# Side-chain substitutions in a minibinder against a DUF493 protein

The target was a DUF493 domain-containing protein from unclassified Candidatus Omnitrophota.

Target sequence: MSERLPSVPKLQFPIICHYRIIAVNRNEISVDIESVLKKFEVKTKLQDGNKSNKSNYLSFGVDINVKSKEEMCKVNSDLLNVEGVKMVL

Starting minibinder: GLKYSLSKNSQIEVEIDKHRIIILLDSEGEILNIQIIEGKIEEISDKSMKEIKKMLKKLGISYNEFNKKINKAKALLQ

The predicted pose of the binder on its target:
Amino acid sequence: MSERLPSVPKLQFPIICHYRIIAVNRNEISVDIESVLKKFEVKTKLQDGNKSNKSNYLSFGVDINVKSKEEMCKVNSDLLNVEGVKMVL
Amino acid sequence: GLKYSLSKNSQIEVEIDKHRIIILLDSEGEILNIQIIEGKIEEISDKSMKEIKKMLKKLGISYNEFNKKINKAKALLQ
Repeated sequence: MSERLPSVPKLQFPIICHYRIIAVNRNEISVDIESVLKKFEVKTKLQDGNKSNKSNYLSFGVDINVKSKEEMCKVNSDLLNVEGVKMVL
Repeated sequence: GLKYSLSKNSQIEVEIDKHRIIILLDSEGEILNIQIIEGKIEEISDKSMKEIKKMLKKLGISYNEFNKKINKAKALLQ
């Protein structure tokens, strides 16, 4: 049973989600991420990772048209399975 | 302020300040994952975090996993 406040609409699919991917700066990291992304409806090119000031991590960005709650979870889990991906936001 | 909705033991849809967040729950009602739909979560204010903590406590959901994920995001992106 859904409990819903009047000011927050129910999530409707499809929805474009902006994913941020935090990963180690290793050889082939962006290629490996792009390989996973081929399974989904990507709306933007994978944005080049920016190196953080205090760590060797890169942050990539991509918009994906997500078609269901199940797909929302699968994007997250598939990206996290890439060696070197530390967090998906 | 904080606006949220809870779908039957599967997700909490949260809107606070410039952030729109989905908290995914497992079958035990524990946080499985946190999806950011809008906003930069590492920039979430302490006030917004306190409001989310109050909401999670009201729903009987531990704040610890949410707090851990946000702090990890801040650390990795600093």

All structures and outcomes described here were computed from models of the interface, and none was measured.

## Design 1: I41L+L76A

With I41L+L76A, the binder was predicted to bind far less tightly than the starting design, which remained the incumbent. Binder I41 had rested on target L89, and binder L76 on target I22, Y57 and M87. Alanine probably left this largely hydrophobic patch underfilled, although the variant could not be placed reliably and neither substitution was tested alone.

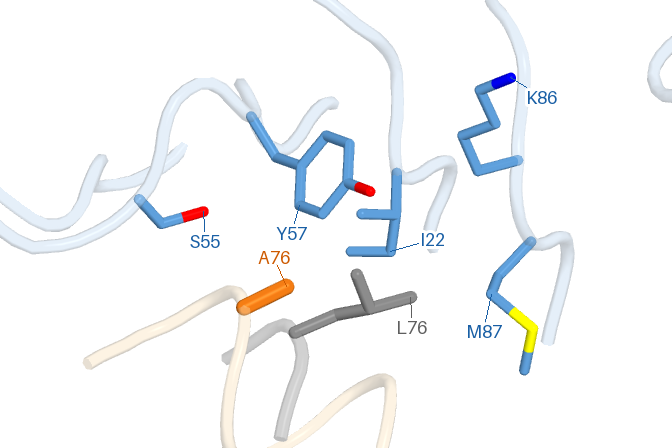
L76A near target I22, Y57 and M87, with the old side chain in gray, the new one in orange and target residues in blue. Throughout, dashed lines are the polar contacts of just the one model drawn; the text goes by what most predictions agree on, which may be fewer bonds.

## Design 2: K8I+E15M+Q78W

The predicted consequence of K8I+E15M+Q78W was weakened binding. Binder K8 and E15 had no persistent target contacts, while Q78 had formed a backbone hydrogen bond with target K54. Three polar side chains became hydrophobic, but without a dependable pose the loss could not be traced to any one.

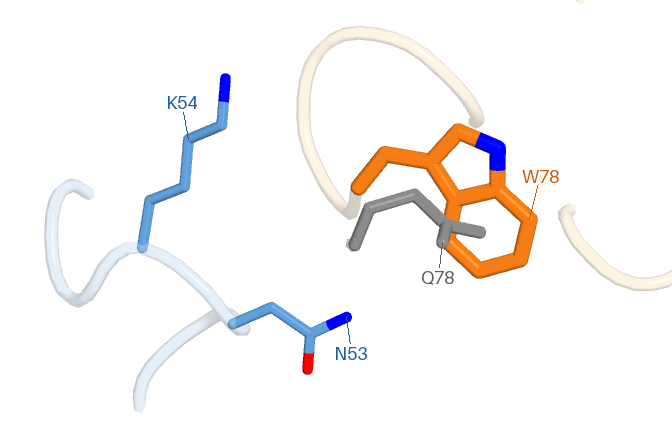
Q78W beside target N53 and K54.

## Design 3: L6E+K69Q+L77F

For L6E+K69Q+L77F, predicted binding went down, and the pose was again uncertain. Binder L6 had no regular partner, but binder K69 had lain against target M87 and L89, and binder L77 against target I22. Glutamine offers less hydrocarbon than lysine and phenylalanine is bulkier than leucine, so either might have disturbed the fit of the second helix.

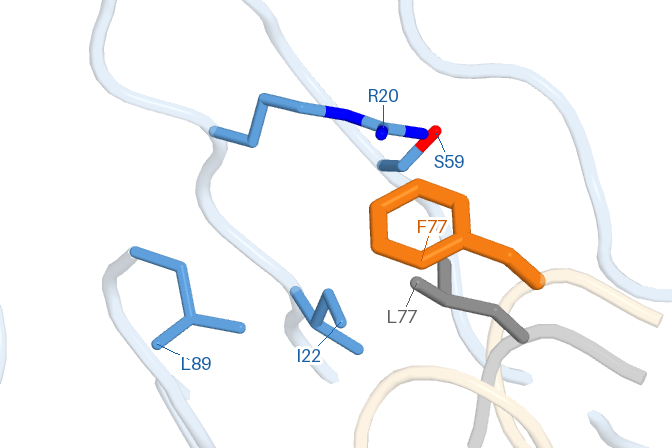
L77F with target R20, I22, S59 and L89.

## Design 4: Q11E+E13F

With Q11E+E13F, the modelled binder held the target far more tightly and became the incumbent. Both positions, on its second strand, had only grazed the target. Binder E11 now packed against target L11, and binder F13 against target P9, K10 and L11. Binder S5 gained a hydrogen bond to the target P9 backbone, and binder S10 one to target K69, while binder E15 also met P9.

An aromatic ring plausibly suited the nonpolar surfaces of proline, leucine and the lysine stem better than glutamate had, though the gain belonged to the pair.

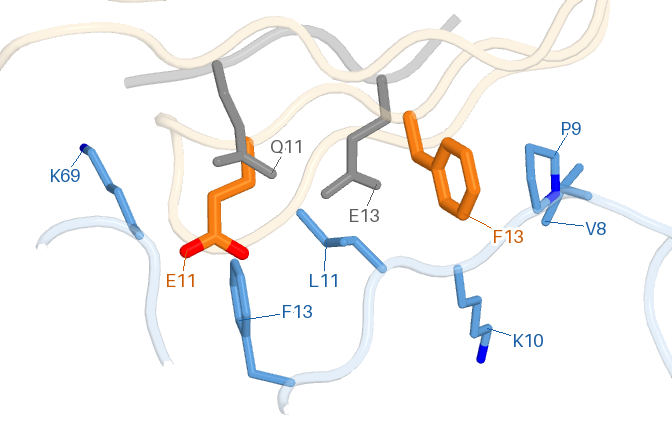
E13F and Q11E with target V8, P9, K10, L11 and K69.

## Design 5: Y4F+L24H

Y4F+L24H resulted in weakened predicted binding. Binder position 4 lost its faint contact with target V8 and P9. On the third strand, binder L24 had packed against target K69 and M72, whereas histidine only brushed target I15, C17 and M72. Hydrogen bonds from the binder L25 backbone to target K69, and from binder Q35 to the target L89 backbone, also disappeared. The loss may have reflected this wider loosening.

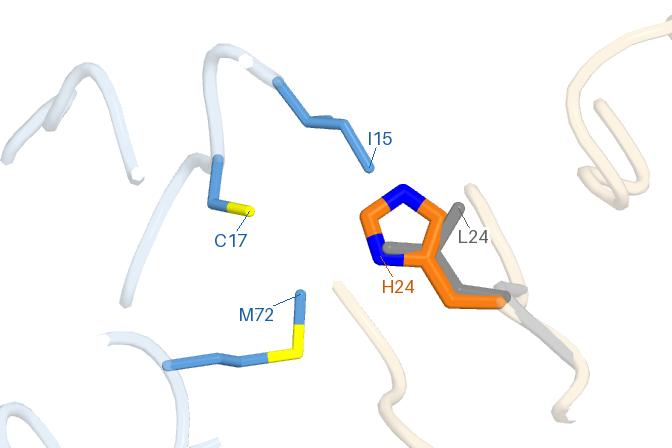
L24H near target I15, C17 and M72, with the old binder laid onto the new pose.

## Design 6: E15D+Q78L

For E15D+Q78L, computed binding fell sharply. Binder E15 had packed against target P9, but aspartate, one methylene shorter, merely skimmed target V8. Binder position 78 remained marginal near target N53 and K54. The hydrogen bonds made by binder S5 and S10 were lost, suggesting a poorer hold around the target's N-terminal loop.

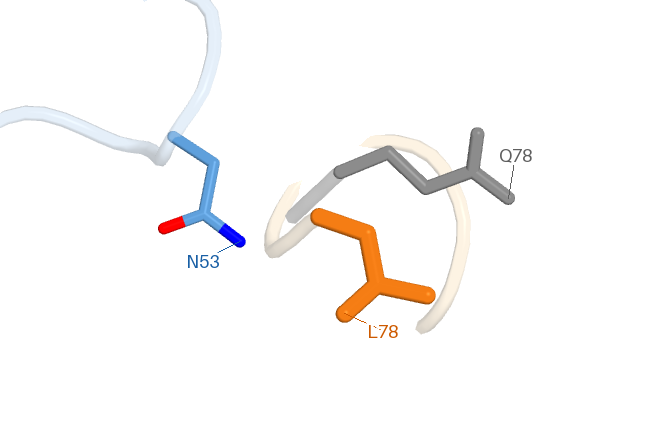
Q78L beside target N53.

## Design 7: S10P+I41R

With S10P+I41R, the binder was expected to bind much less tightly. Proline, having no hydroxyl, could not keep the hydrogen bond from binder S10 to target K69. Binder R41 still lay against target L89, but brought a charge to a hydrophobic partner. Either change might have been costly, and a new salt bridge from binder E11 to target K69 did not compensate.

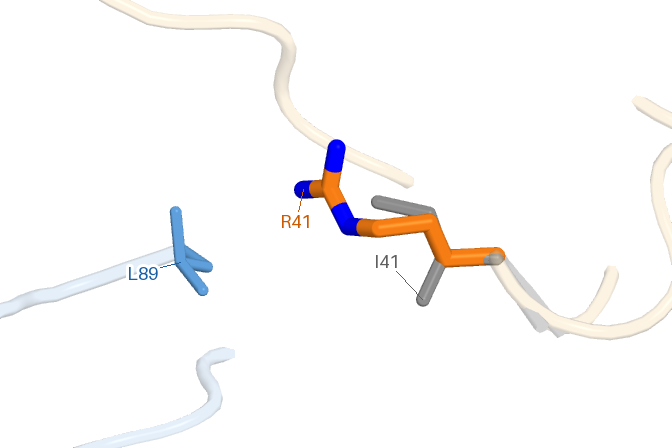
I41R at target L89, with the old binder laid onto the new pose.

## Design 8: L24H+I41V

The modelled consequence of L24H+I41V was strengthened binding, and this design replaced the incumbent. Binder H24 kept leucine's contact with target M72 but not with target K69, and the smaller V41 only lightly touched target R20 and L89. Elsewhere, binder E11 formed a salt bridge with target K69, the binder N9 backbone hydrogen-bonded to that lysine as S10 released it, and binder K3 reached target P9.

Both substituted sites lost packing, so the benefit may have been indirect. L24H had also appeared in the weaker design 5, so its effect could not be judged apart from its companions.

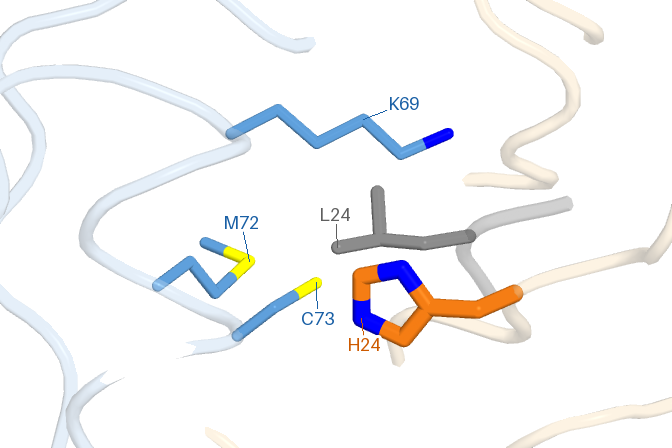
L24H with target K69, M72 and C73.

## Design 9: E11M+A73I+L77A

For E11M+A73I+L77A, predicted binding dropped steeply and no trustworthy pose emerged. Methionine could not reproduce the salt bridge from binder E11 to target K69. Isoleucine added bulk where binder A73 had met target M87 and L89, and alanine removed most of binder L77, which had covered target R20 and I22. Each was a plausible cause.

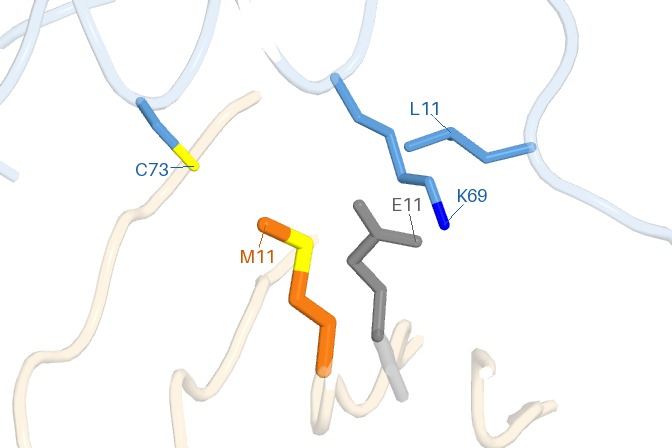
E11M with target L11, K69 and C73.

## Design 10: K72S+A73L

With K72S+A73L, the binder appeared in the prediction to bind far less tightly, and its placement was doubtful. Serine lacked the long stem that binder K72 had laid on target M87. Binder A73, against target M87 and L89, had now been enlarged in two much weaker designs, suggesting limited room there without proving it.

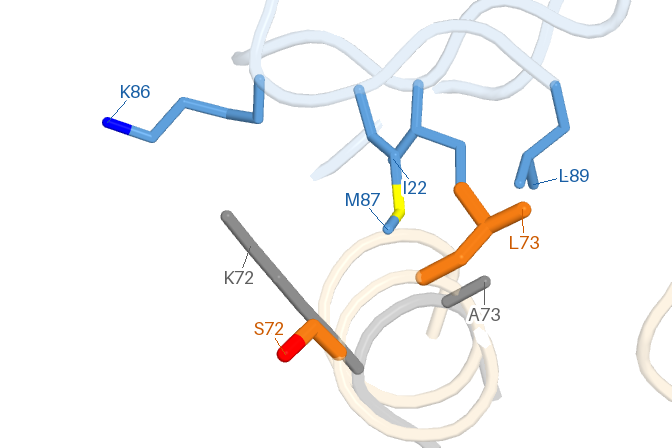
A73L and K72S near target I22, K86, M87 and L89, with the variant laid onto the earlier design's pose.

## Design 11: Y4F+S27E

Y4F+S27E led to weakened binding in the model. Binder S27 had no lasting contact, whereas glutamate packed against target K10 and formed a salt bridge with target K69. However, the pose shifted, binder position 4 lost its slight contact, and binder K3 and S5 parted from target P9. The new charge pair apparently did not repay the contacts lost.

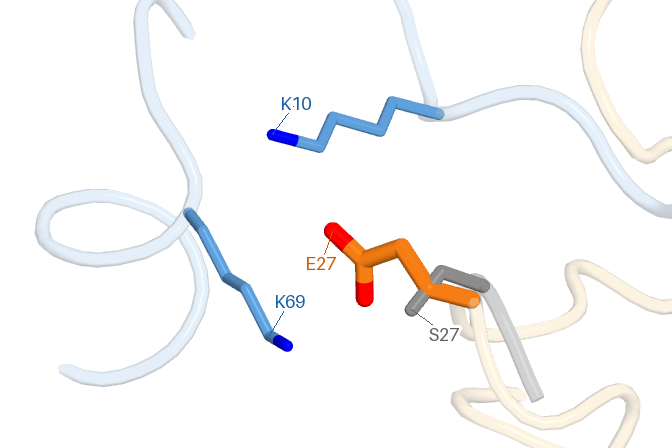
S27E with target K10 and K69, the old binder being laid onto the new pose.

## Design 12: I22M+K69R

For I22M+K69R, expected binding went down markedly. Binder I22 had spanned target L11 and M72, but methionine retained only M72. Binder K69 had packed against target M87 and L89, whereas arginine scarcely reached M87. Although both substitutions were chemically conservative, both reduced packing, which suggested that shape mattered beyond hydrophobicity or charge.

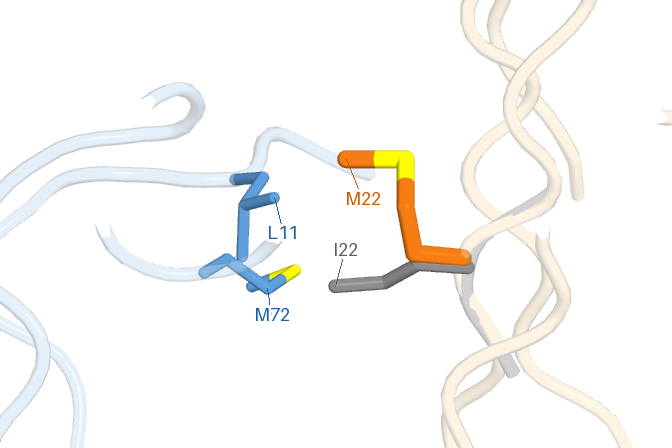
I22M with target L11 and M72.

## Design 13: Q35I+L77S

With Q35I+L77S, the binder was predicted to bind much less tightly. Binder I35 still packed against target M72, but had no amide to keep glutamine's hydrogen bond to target Y19. The small, polar S77 retained target R20 and lost target I22. The pose also moved, and binder K3 and S5 lost their contacts with target P9, so the damage was not purely local.

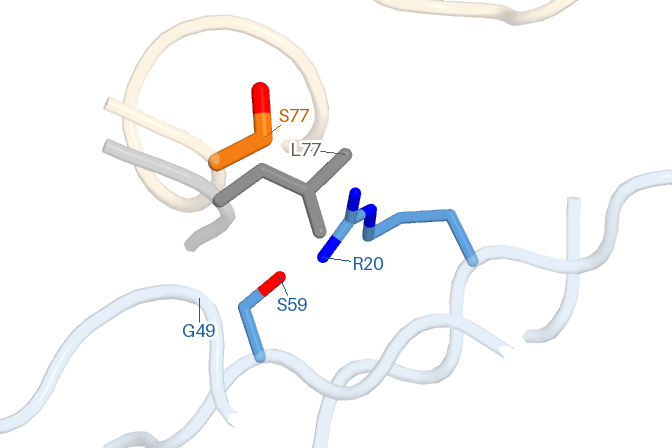
L77S near target R20, G49 and S59, with the old binder laid onto the new pose.

## Design 14: F13E+K69N

The computed consequence of F13E+K69N was weakened binding, with a shifted pose. Restoring glutamate at binder position 13 abolished its packing against target P9, K10 and L11. The shorter binder N69 reached target M87 but no longer L89. This supported a role for the phenylalanine in design 4, though the second substitution prevented a clean test.

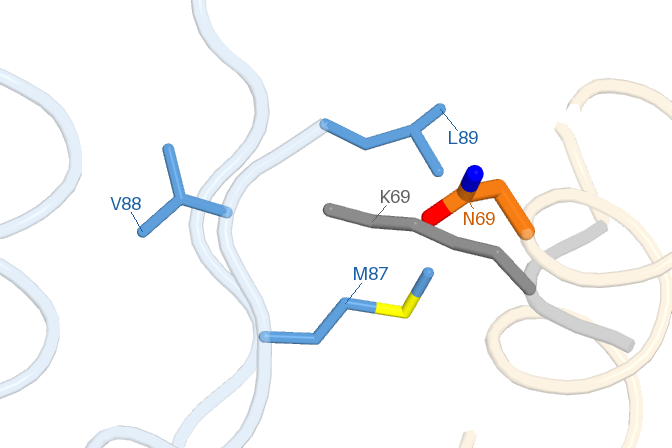
K69N with target M87, V88 and L89.

## Design 15: E42I+L77T

For E42I+L77T, predicted binding fell substantially, and the complex could not be modelled with confidence. Isoleucine could not maintain the salt bridge from binder E42 to target R20. Threonine was smaller and more polar than binder L77, which had packed against target R20 and I22. Both partners of that arginine had thus been altered together.

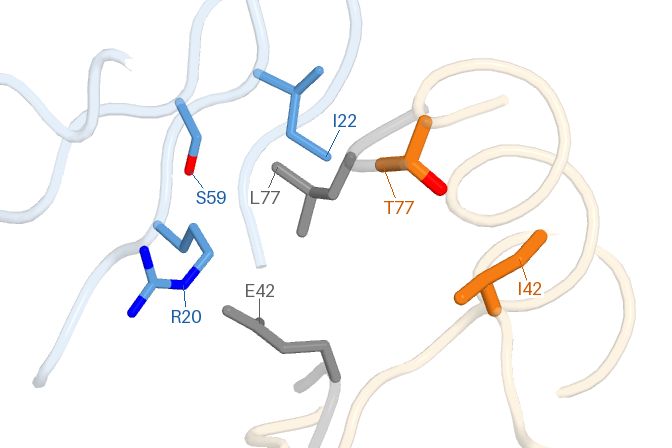
L77T and E42I with target R20, I22 and S59.

## Design 16: S5W+I34W

With S5W+I34W, the modelled binder bound far less tightly and adopted no reliable pose. Binder S5 had hydrogen-bonded to the target P9 backbone, and binder I34 had only grazed target V88 and L89. Tryptophan removed the serine hydroxyl, and two large rings may have crowded the interface or the binder's own sheet.

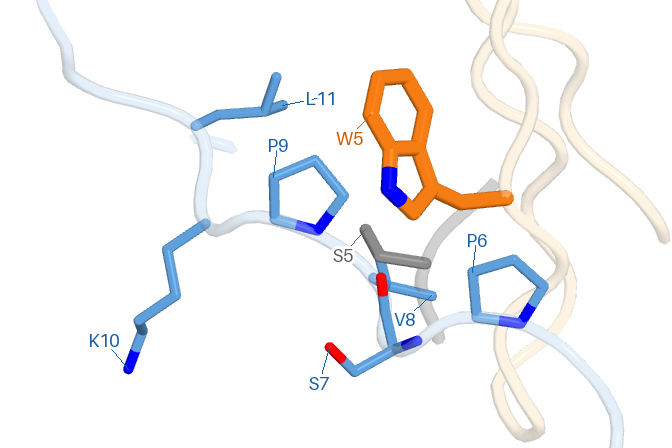
S5W beside the target segment from P6 to L11.

## Design 17: Y4F+L6K+D17E

Y4F+L6K+D17E produced strengthened predicted binding and became the incumbent. Binder F4 brushed target V8 and P9 as tyrosine had, and binder positions 6 and 17 stayed without regular contacts. The gains were distant: binder K69 hydrogen-bonded to the target V88 backbone, and binder Q78 formed a backbone hydrogen bond with target K54. Local contacts did not explain the improvement, and Y4F had previously accompanied two losses.

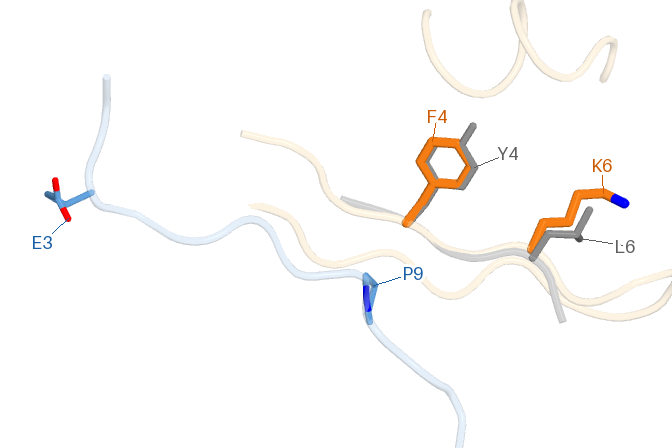
Y4F and L6K with target E3 and P9.

## Design 18: I37T+V41I+Q78R

For I37T+V41I+Q78R, computed binding declined sharply. Binder I37 had packed against target I15 and C17; the more polar threonine lost I15 but kept C17 and the backbone pairing with target H18. Binder position 41 packed against target L89 with either side chain. Binder R78 lost all of glutamine's backbone hydrogen bonds to target S52, N53 and K54. The changes at 37 and 78 therefore seemed the likelier causes.

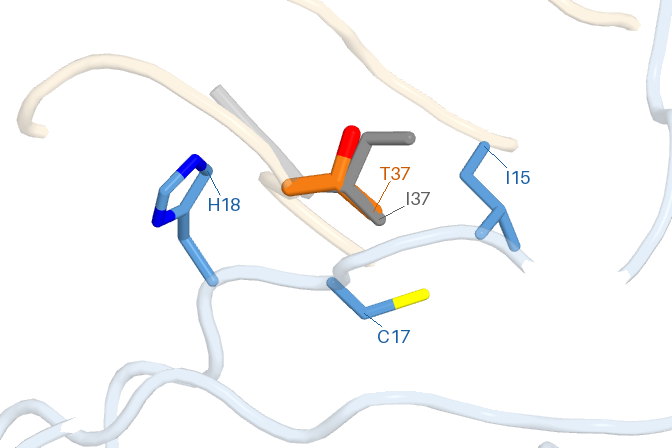
I37T with target I15, C17 and H18.

## What the predictions favored

Design 17 was the best overall, with a confidently modelled interface and far stronger predicted binding than the start. It carried Y4F+L6K+Q11E+E13F+D17E+L24H+I41V.

Final sequence: GLKFSKSKNSEIFVEIEKHRIIIHLDSEGEILNIQIIEGKVEEISDKSMKEIKKMLKKLGISYNEFNKKINKAKALLQ

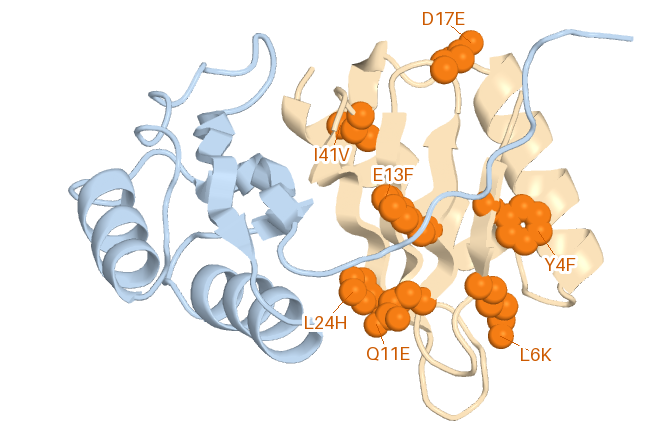
The whole final complex, with the target in pale blue, the binder in pale orange and side chains that differ from the start as orange spheres.

Because substitutions were always combined, preferences at single positions remained inferences. At the target's P9–L11 loop, the predictions favored an aromatic residue at binder position 13, supported by serine at 5 and glutamate at 15. They favored binder E11 and S10 opposite target K69, and binder I22 across target L11 and M72. Along the target sheet, they favored a branched hydrophobic residue at binder 37, a hydrogen-bonding amide at 35 for target Y19, and an acid at 42 for target R20.

On the target surface formed by I22, Y57, M87 and L89, the favored binder had lysine stems at 69 and 72, a small residue at 73, leucines at 76 and 77, and a compact hydrophobic residue at 41. Glutamine was preferred at 78, beside the target's S52–K54 loop. The predictions argued against enlarging binder 73, shrinking 76, replacing 69 or 77, putting tryptophans at 5 and 34, and removing the acids that paired with target K69 and R20.